Scientist: How does a small protein hold on to a helical surface where acidic side chains lie among leucines and alanines? The charges need water or polar partners, while the nonpolar groups favor burial. That is the problem for a minibinder against this rhodanese-like protein from Chytridiomycota incertae sedis.

Target: MAAKYMEPEELAKMVKNKSLVSGRDYVIVDVRDEDFAGGHIPNARNIPSHEFLDATLDYVPALENTPRVIFHCALSQVRGPKCAKRFAGTLNELRAEKRALGKEQPVPEVYILRNGFEGWDQLYGNDKELVER

Starting binder: MSIKERVERFLDSPPKDEGSIEQLARFKAEIEATGNPRFVPNQVQLLDRLQELYRRYLVEGTLSREQMERNHAHYKERLLELLEAAE

Predicted complex (target, then binder):
Amino acid sequence: MAAKYMEPEELAKMVKNKSLVSGRDYVIVDVRDEDFAGGHIPNARNIPSHEFLDATLDYVPALENTPRVIFHCALSQVRGPKCAKRFAGTLNELRAEKRALGKEQPVPEVYILRNGFEGWDQLYGNDKELVER
Amino acid sequence: MSIKERVERFLDSPPKDEGSIEQLARFKAEIEATGNPRFVPNQVQLLDRLQELYRRYLVEGTLSREQMERNHAHYKERLLELLEAAE
């Protein structure tokens, strides 16, 4: 499995969908190390990219049971894709190990939010359901 | 002693120096030569991850002791489970 891009429009529909629960049906991982308090997607988890990359395995239990995990940074050009790739690679290794042991294990779909928070803010910055400040 | 027992005993101690990285390479070679083919690819990959972890900690200095210890414990547990199943 590899990380895939998710368009802002799709994520916006998910965030506004009252039948979907953040932390259960999807989780957004914002890997910025600054600027989170100045604006972020509602219910996003802020895990700075260096912390995530240094200890990816520590975050697996919190993330592996949600069907969709969406990573982003400011522009989704470097930090977001790197964290998403690292997470997807870790899940692939765990899945292969479980398969060798005869234990099936579903894993999340891993996404990168295209254009990051800056793209999101440009599209949705005035919508209180889609940006918290 | 079995390969599992020797690996477990080695991983009970933290990495000391580049000799620790070399010992992981020796386990990898032994597993590639004599291991159960069903489990060898996953066992080798976990040993690769331990080598990478040890290099980051001992050589590059880019990893704290706490982070090294937590990741070490994760990889140790997963590797020993596969070695047990391979017996």

Colleague: The binder meets that surface mainly with helices 3 and 4. All structures and outcomes here are computed predictions, not measurements of affinity.

Scientist: Take H74→N, in binder helix 4, where the histidine lies against target L57. What happens?

Colleague: The modelled interface deteriorates sharply, and the binder has no reliable placement. Asparagine probably covers the leucine less well than a ring does.

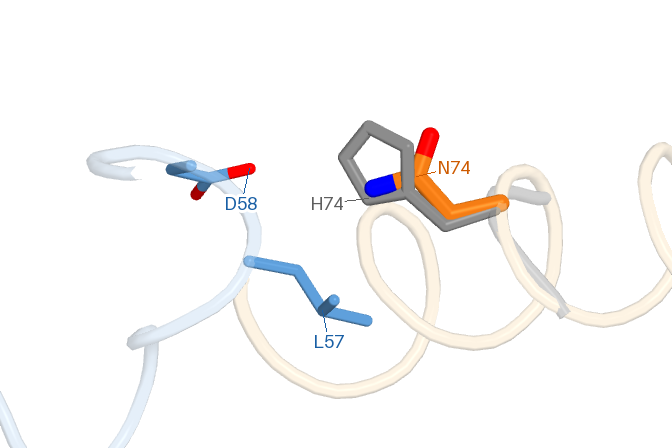
Binder H74→N near target L57 and D58, with the old side chain gray, the new one orange and target residues blue. Each close-up shows one of several predicted models, with close polar atoms joined by dashes; the discussion ignores those that don't recur across predictions.

Scientist: What about Q45→F with R56→E, in helix 3? Q45 rests on target E93, and R56 forms a salt bridge with target D54.

Colleague: The pair scores far below the parent sequence, leaving the complex uncertain. Glutamate may repel D54, and phenylalanine offers E93 no polar partner, but their effects cannot be separated.

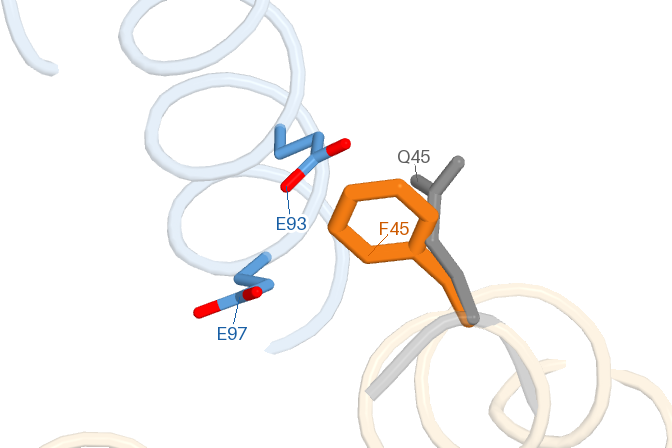
Binder Q45→F beside target E93 and E97.

Scientist: F39, also in helix 3, touches target A100. How does F39→E fare?

Colleague: It brings a large predicted loss, with no dependable binding geometry. A carboxylate is likely costly to bury against alanine's methyl group.

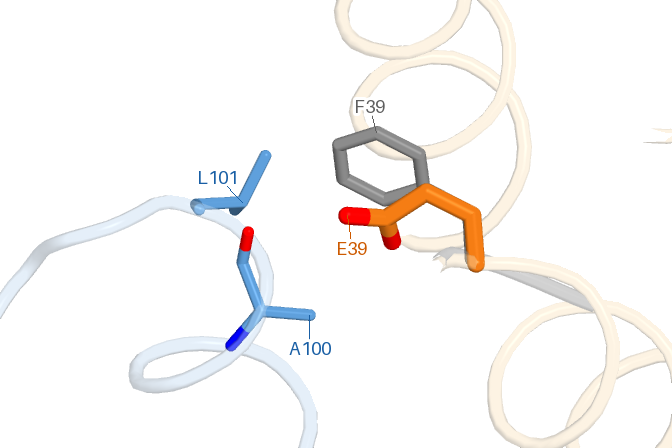
Binder F39→E with target A100 and L101.

Scientist: Suppose that contact with A100 is changed by F39→W, together with L46→A in the same helix, where leucine leans on target E97.

Colleague: That trial falls far below the parent sequence and yields no trustworthy contacts. Alanine may leave a gap, tryptophan may fit awkwardly, or both.

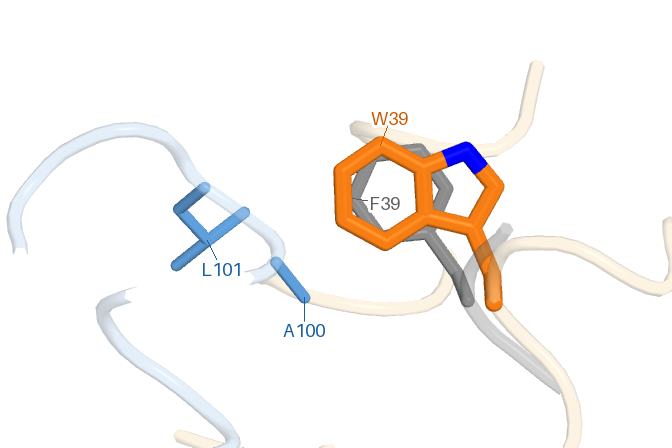
Binder F39→W near target A100 and L101.

Scientist: And R49→I? This helix 3 arginine pairs with target E93.

Colleague: The predicted loss is large, and the binder's position becomes unclear. Isoleucine has neither the charge nor the reach for that salt bridge, which probably explains it.

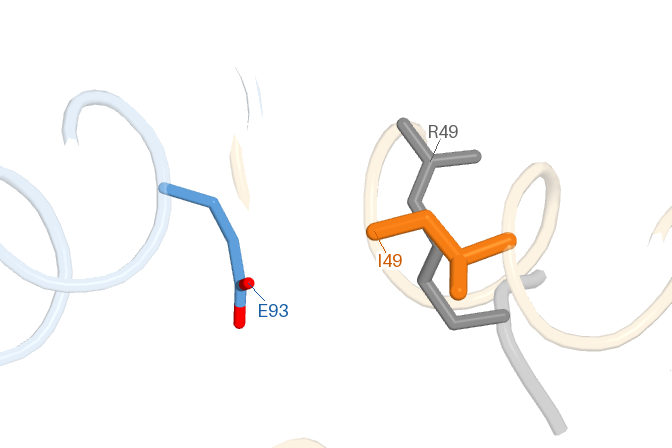
Binder R49→I opposite target E93.

Scientist: In helix 4, Q67 only grazes target D54. What does Q67→R do?

Colleague: The modelled interface improves. R67 makes a salt bridge with target E51 and lies against target A55. Arginine seems to suit both, offering a charged tip to the acid and a hydrocarbon stem to the alanine. The mutation joins the parent sequence.

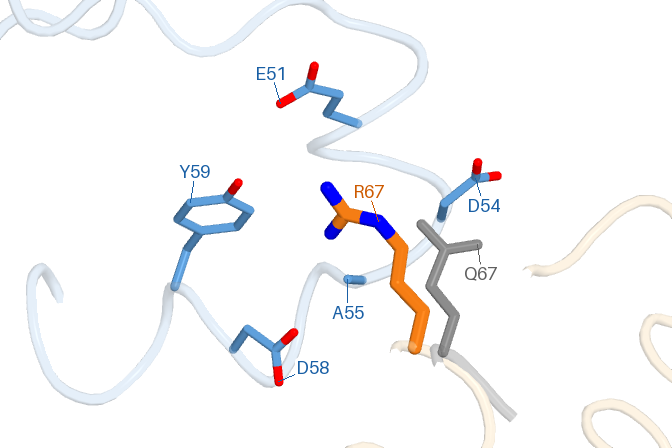
Binder Q67→R among target E51, D54, A55 and D58.

Scientist: On that background, consider L82→Y. The leucine, in helix 4, sits against target E97 and L101.

Colleague: It scores far below the parent sequence, with no convincing arrangement of the chains. The longer, rigid tyrosine may crowd a space that fits leucine.

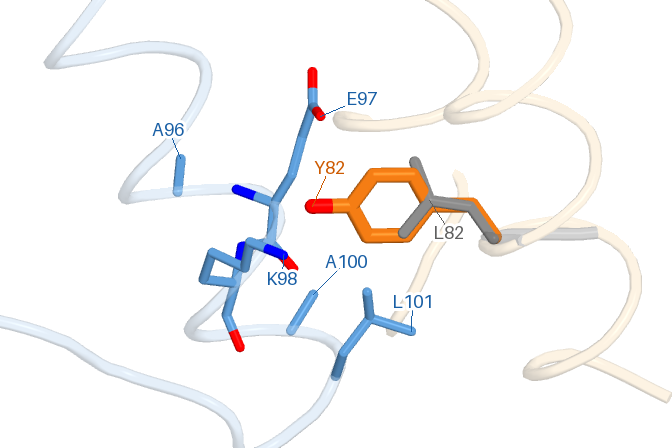
Binder L82→Y near target E97, A100 and L101.

Scientist: What of R78→S, in the same helix? Arginine touches target L94 and pairs with target E97.

Colleague: The modelled interface deteriorates greatly, and no contacts can be assigned with confidence. Short, neutral serine presumably gives up both the packing and the charge pairing.

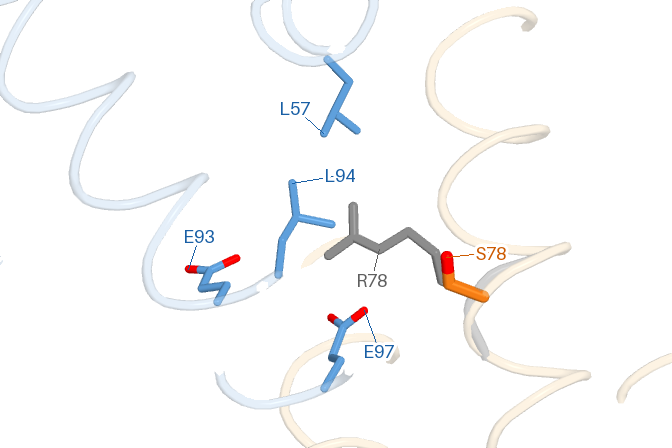
Binder R78→S facing target L94 and E97.

Scientist: How about F39→W alone, where the phenyl ring meets target A100?

Colleague: That gives a predicted loss. W39 touches both A100 and L101 on the target, so the contacts do not explain it; the bulkier ring may fit less comfortably. The drop is milder than with L46→A included, hinting that binder L46 matters, though the parent sequences differ.

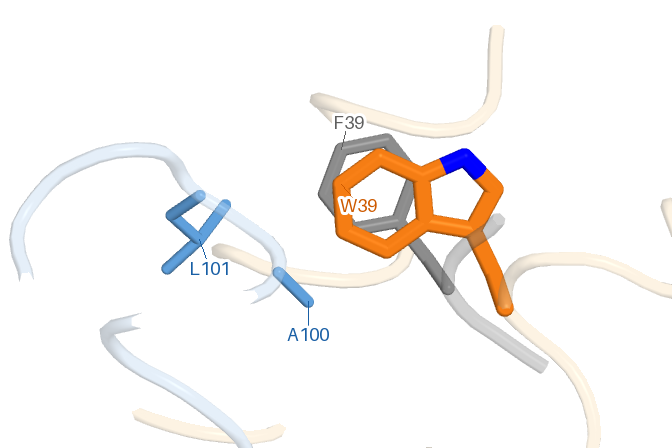
Binder F39→W alongside target A100 and L101.

Scientist: With R67 present, binder H74 still rests on target L57. What does H74→N do here?

Colleague: It again scores far below the parent sequence, without a settled placement. The added salt bridge apparently cannot make up for the missing ring.

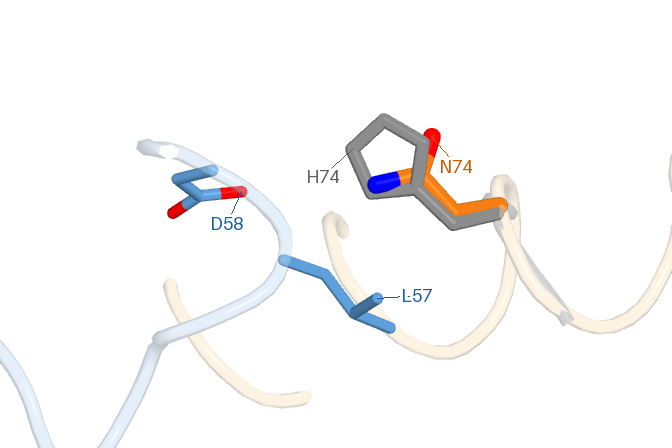
Binder H74→N beside target L57 and D58.

Scientist: Consider N42→K with Q45→Y, in helix 3. N42 contacts target E97, and Q45 contacts target E93.

Colleague: A large predicted loss follows, and the docking is unreliable. Lysine near an acid looks attractive, but it may be too long for a site where, in the starting design, asparagine hydrogen-bonds to the backbone of target A96. Tyrosine could equally be responsible.

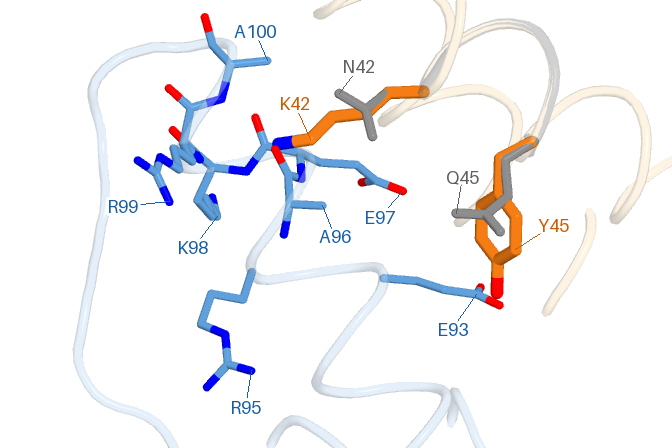
Binder Q45→Y and N42→K near target E93, A96 and E97.

Scientist: And R67→H with Y75→I, in helix 4? R67 engages target E51 and A55, while Y75 covers target L57.

Colleague: The modelled interface deteriorates severely, with no clear way of binding. Histidine, shorter and mostly neutral, probably loses the salt bridge, and isoleucine lacks tyrosine's broad face. Either could account for it.

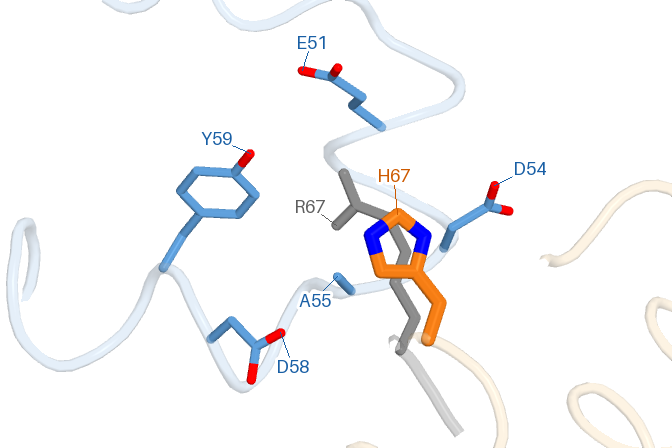
Binder R67→H with target E51, A55 and D58.

Scientist: R6, in helix 1, makes no consistent contact with the target. What comes of R6→K?

Colleague: It scores far below the parent sequence, and the complex is no longer confidently predicted. Contacts do not explain this. Such sensitivity to a conservative mutation is a reason to interpret the other large losses cautiously.

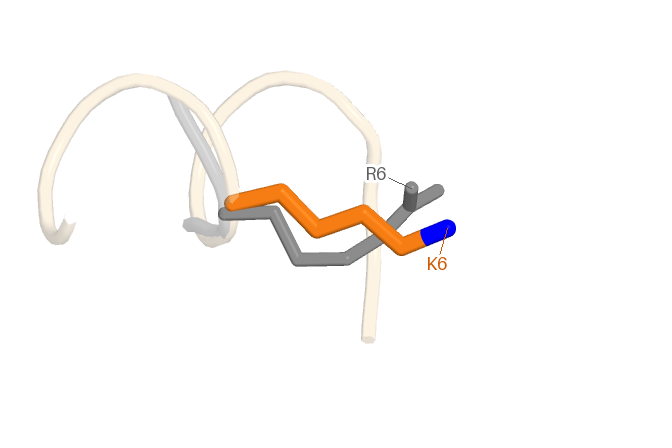
Binder R6→K, with no target residue close enough to draw.

Scientist: Take Q45→R with L63→I. Q45 lies on target E93, and L63, in a binder loop, just brushes target D54.

Colleague: The predicted gain is large, and both mutations enter the parent sequence. R45 still lies on E93, while I63 has no persistent target contact. A positive charge near the acids may help, but R45 shows no salt bridge, and isoleucine could influence the loop. Neither can be credited alone.

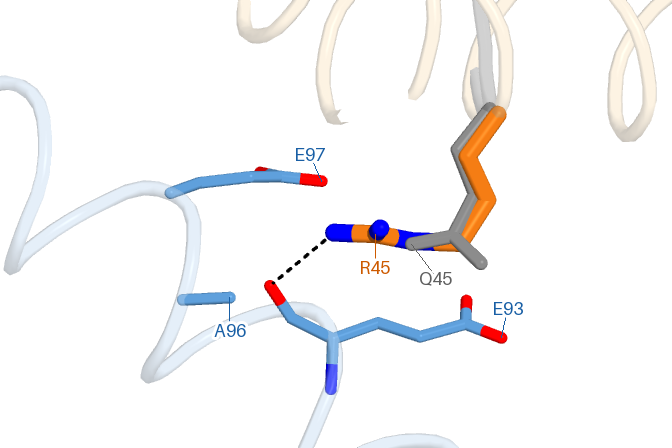
Binder Q45→R beside target E93, A96 and E97.

Scientist: What about E18→R with E81→A? E18, in helix 2, has no regular target partner. E81, in helix 4, touches target L101 and pairs with target K103.

Colleague: The trial scores about level, so the parent sequence stays. R18 finds no lasting contact, and A81 only skims L101. The salt bridge to K103 looks dispensable, perhaps because water competes for it, unless the mutations offset each other.

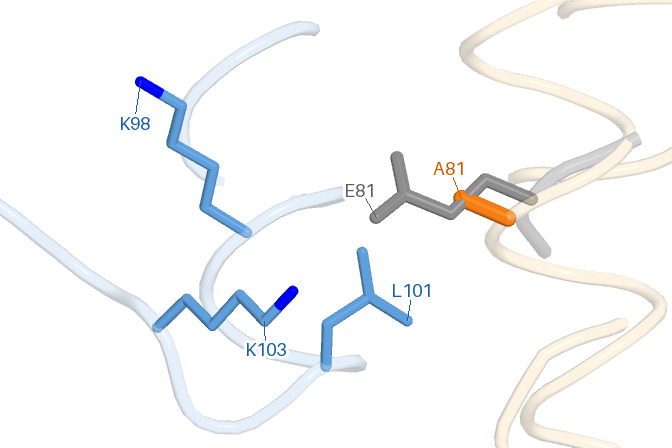
Binder E81→A near target K98, L101 and K103.

Scientist: And E81→M with L82→E? E81 has those same partners, and L82 packs against target E97 and L101.

Colleague: The result is a large predicted loss, with the binder's placement in doubt. Since position 81 appears to tolerate alanine, L82→E is the likelier cause, putting a negative charge beside an acid and a leucine. This trial does not isolate it, though.

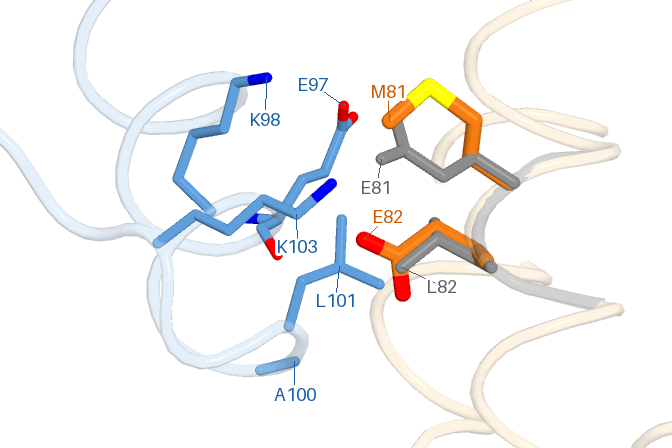
Binder E81→M and L82→E with target E97, L101 and K103.

Scientist: Which design comes out best overall?

Colleague: The one carrying Q45→R, L63→I and Q67→R. It scores far above the start, with a confidently predicted interface in which binder R67 pairs with both E51 and D58 of the target.

Final binder: MSIKERVERFLDSPPKDEGSIEQLARFKAEIEATGNPRFVPNQVRLLDRLQELYRRYLVEGTISRERMERNHAHYKERLLELLEAAE

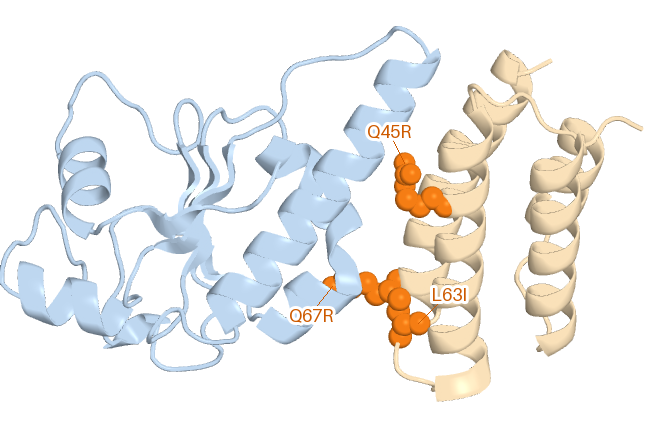
The final complex, with the target pale blue, the binder pale orange and the side chains changed from the start as orange spheres.

Scientist: So what does this target want from a binder?

Colleague: The predictions favor arginines along its acids: binder R45 and R49 at target E93, R56 at D54, R67 at E51 and D58, R70 at D58, and R78 at E97. Single mutations support R49, R67 and R78 most directly.

They also favor closely fitted packing: binder rings H74 and Y75 over target L57, F39 against A100 and L101, and leucines 46 and 82 alongside E97. Binder R38 and N42 add hydrogen bonds to the target backbone, while position 81 seems more forgiving.

They disfavor acids facing the target's acidic or nonpolar patches, bulkier rings at binder positions 39 and 82, smaller side chains at 74 and 78, and possibly aromatics at 45, though those appear only in paired mutations.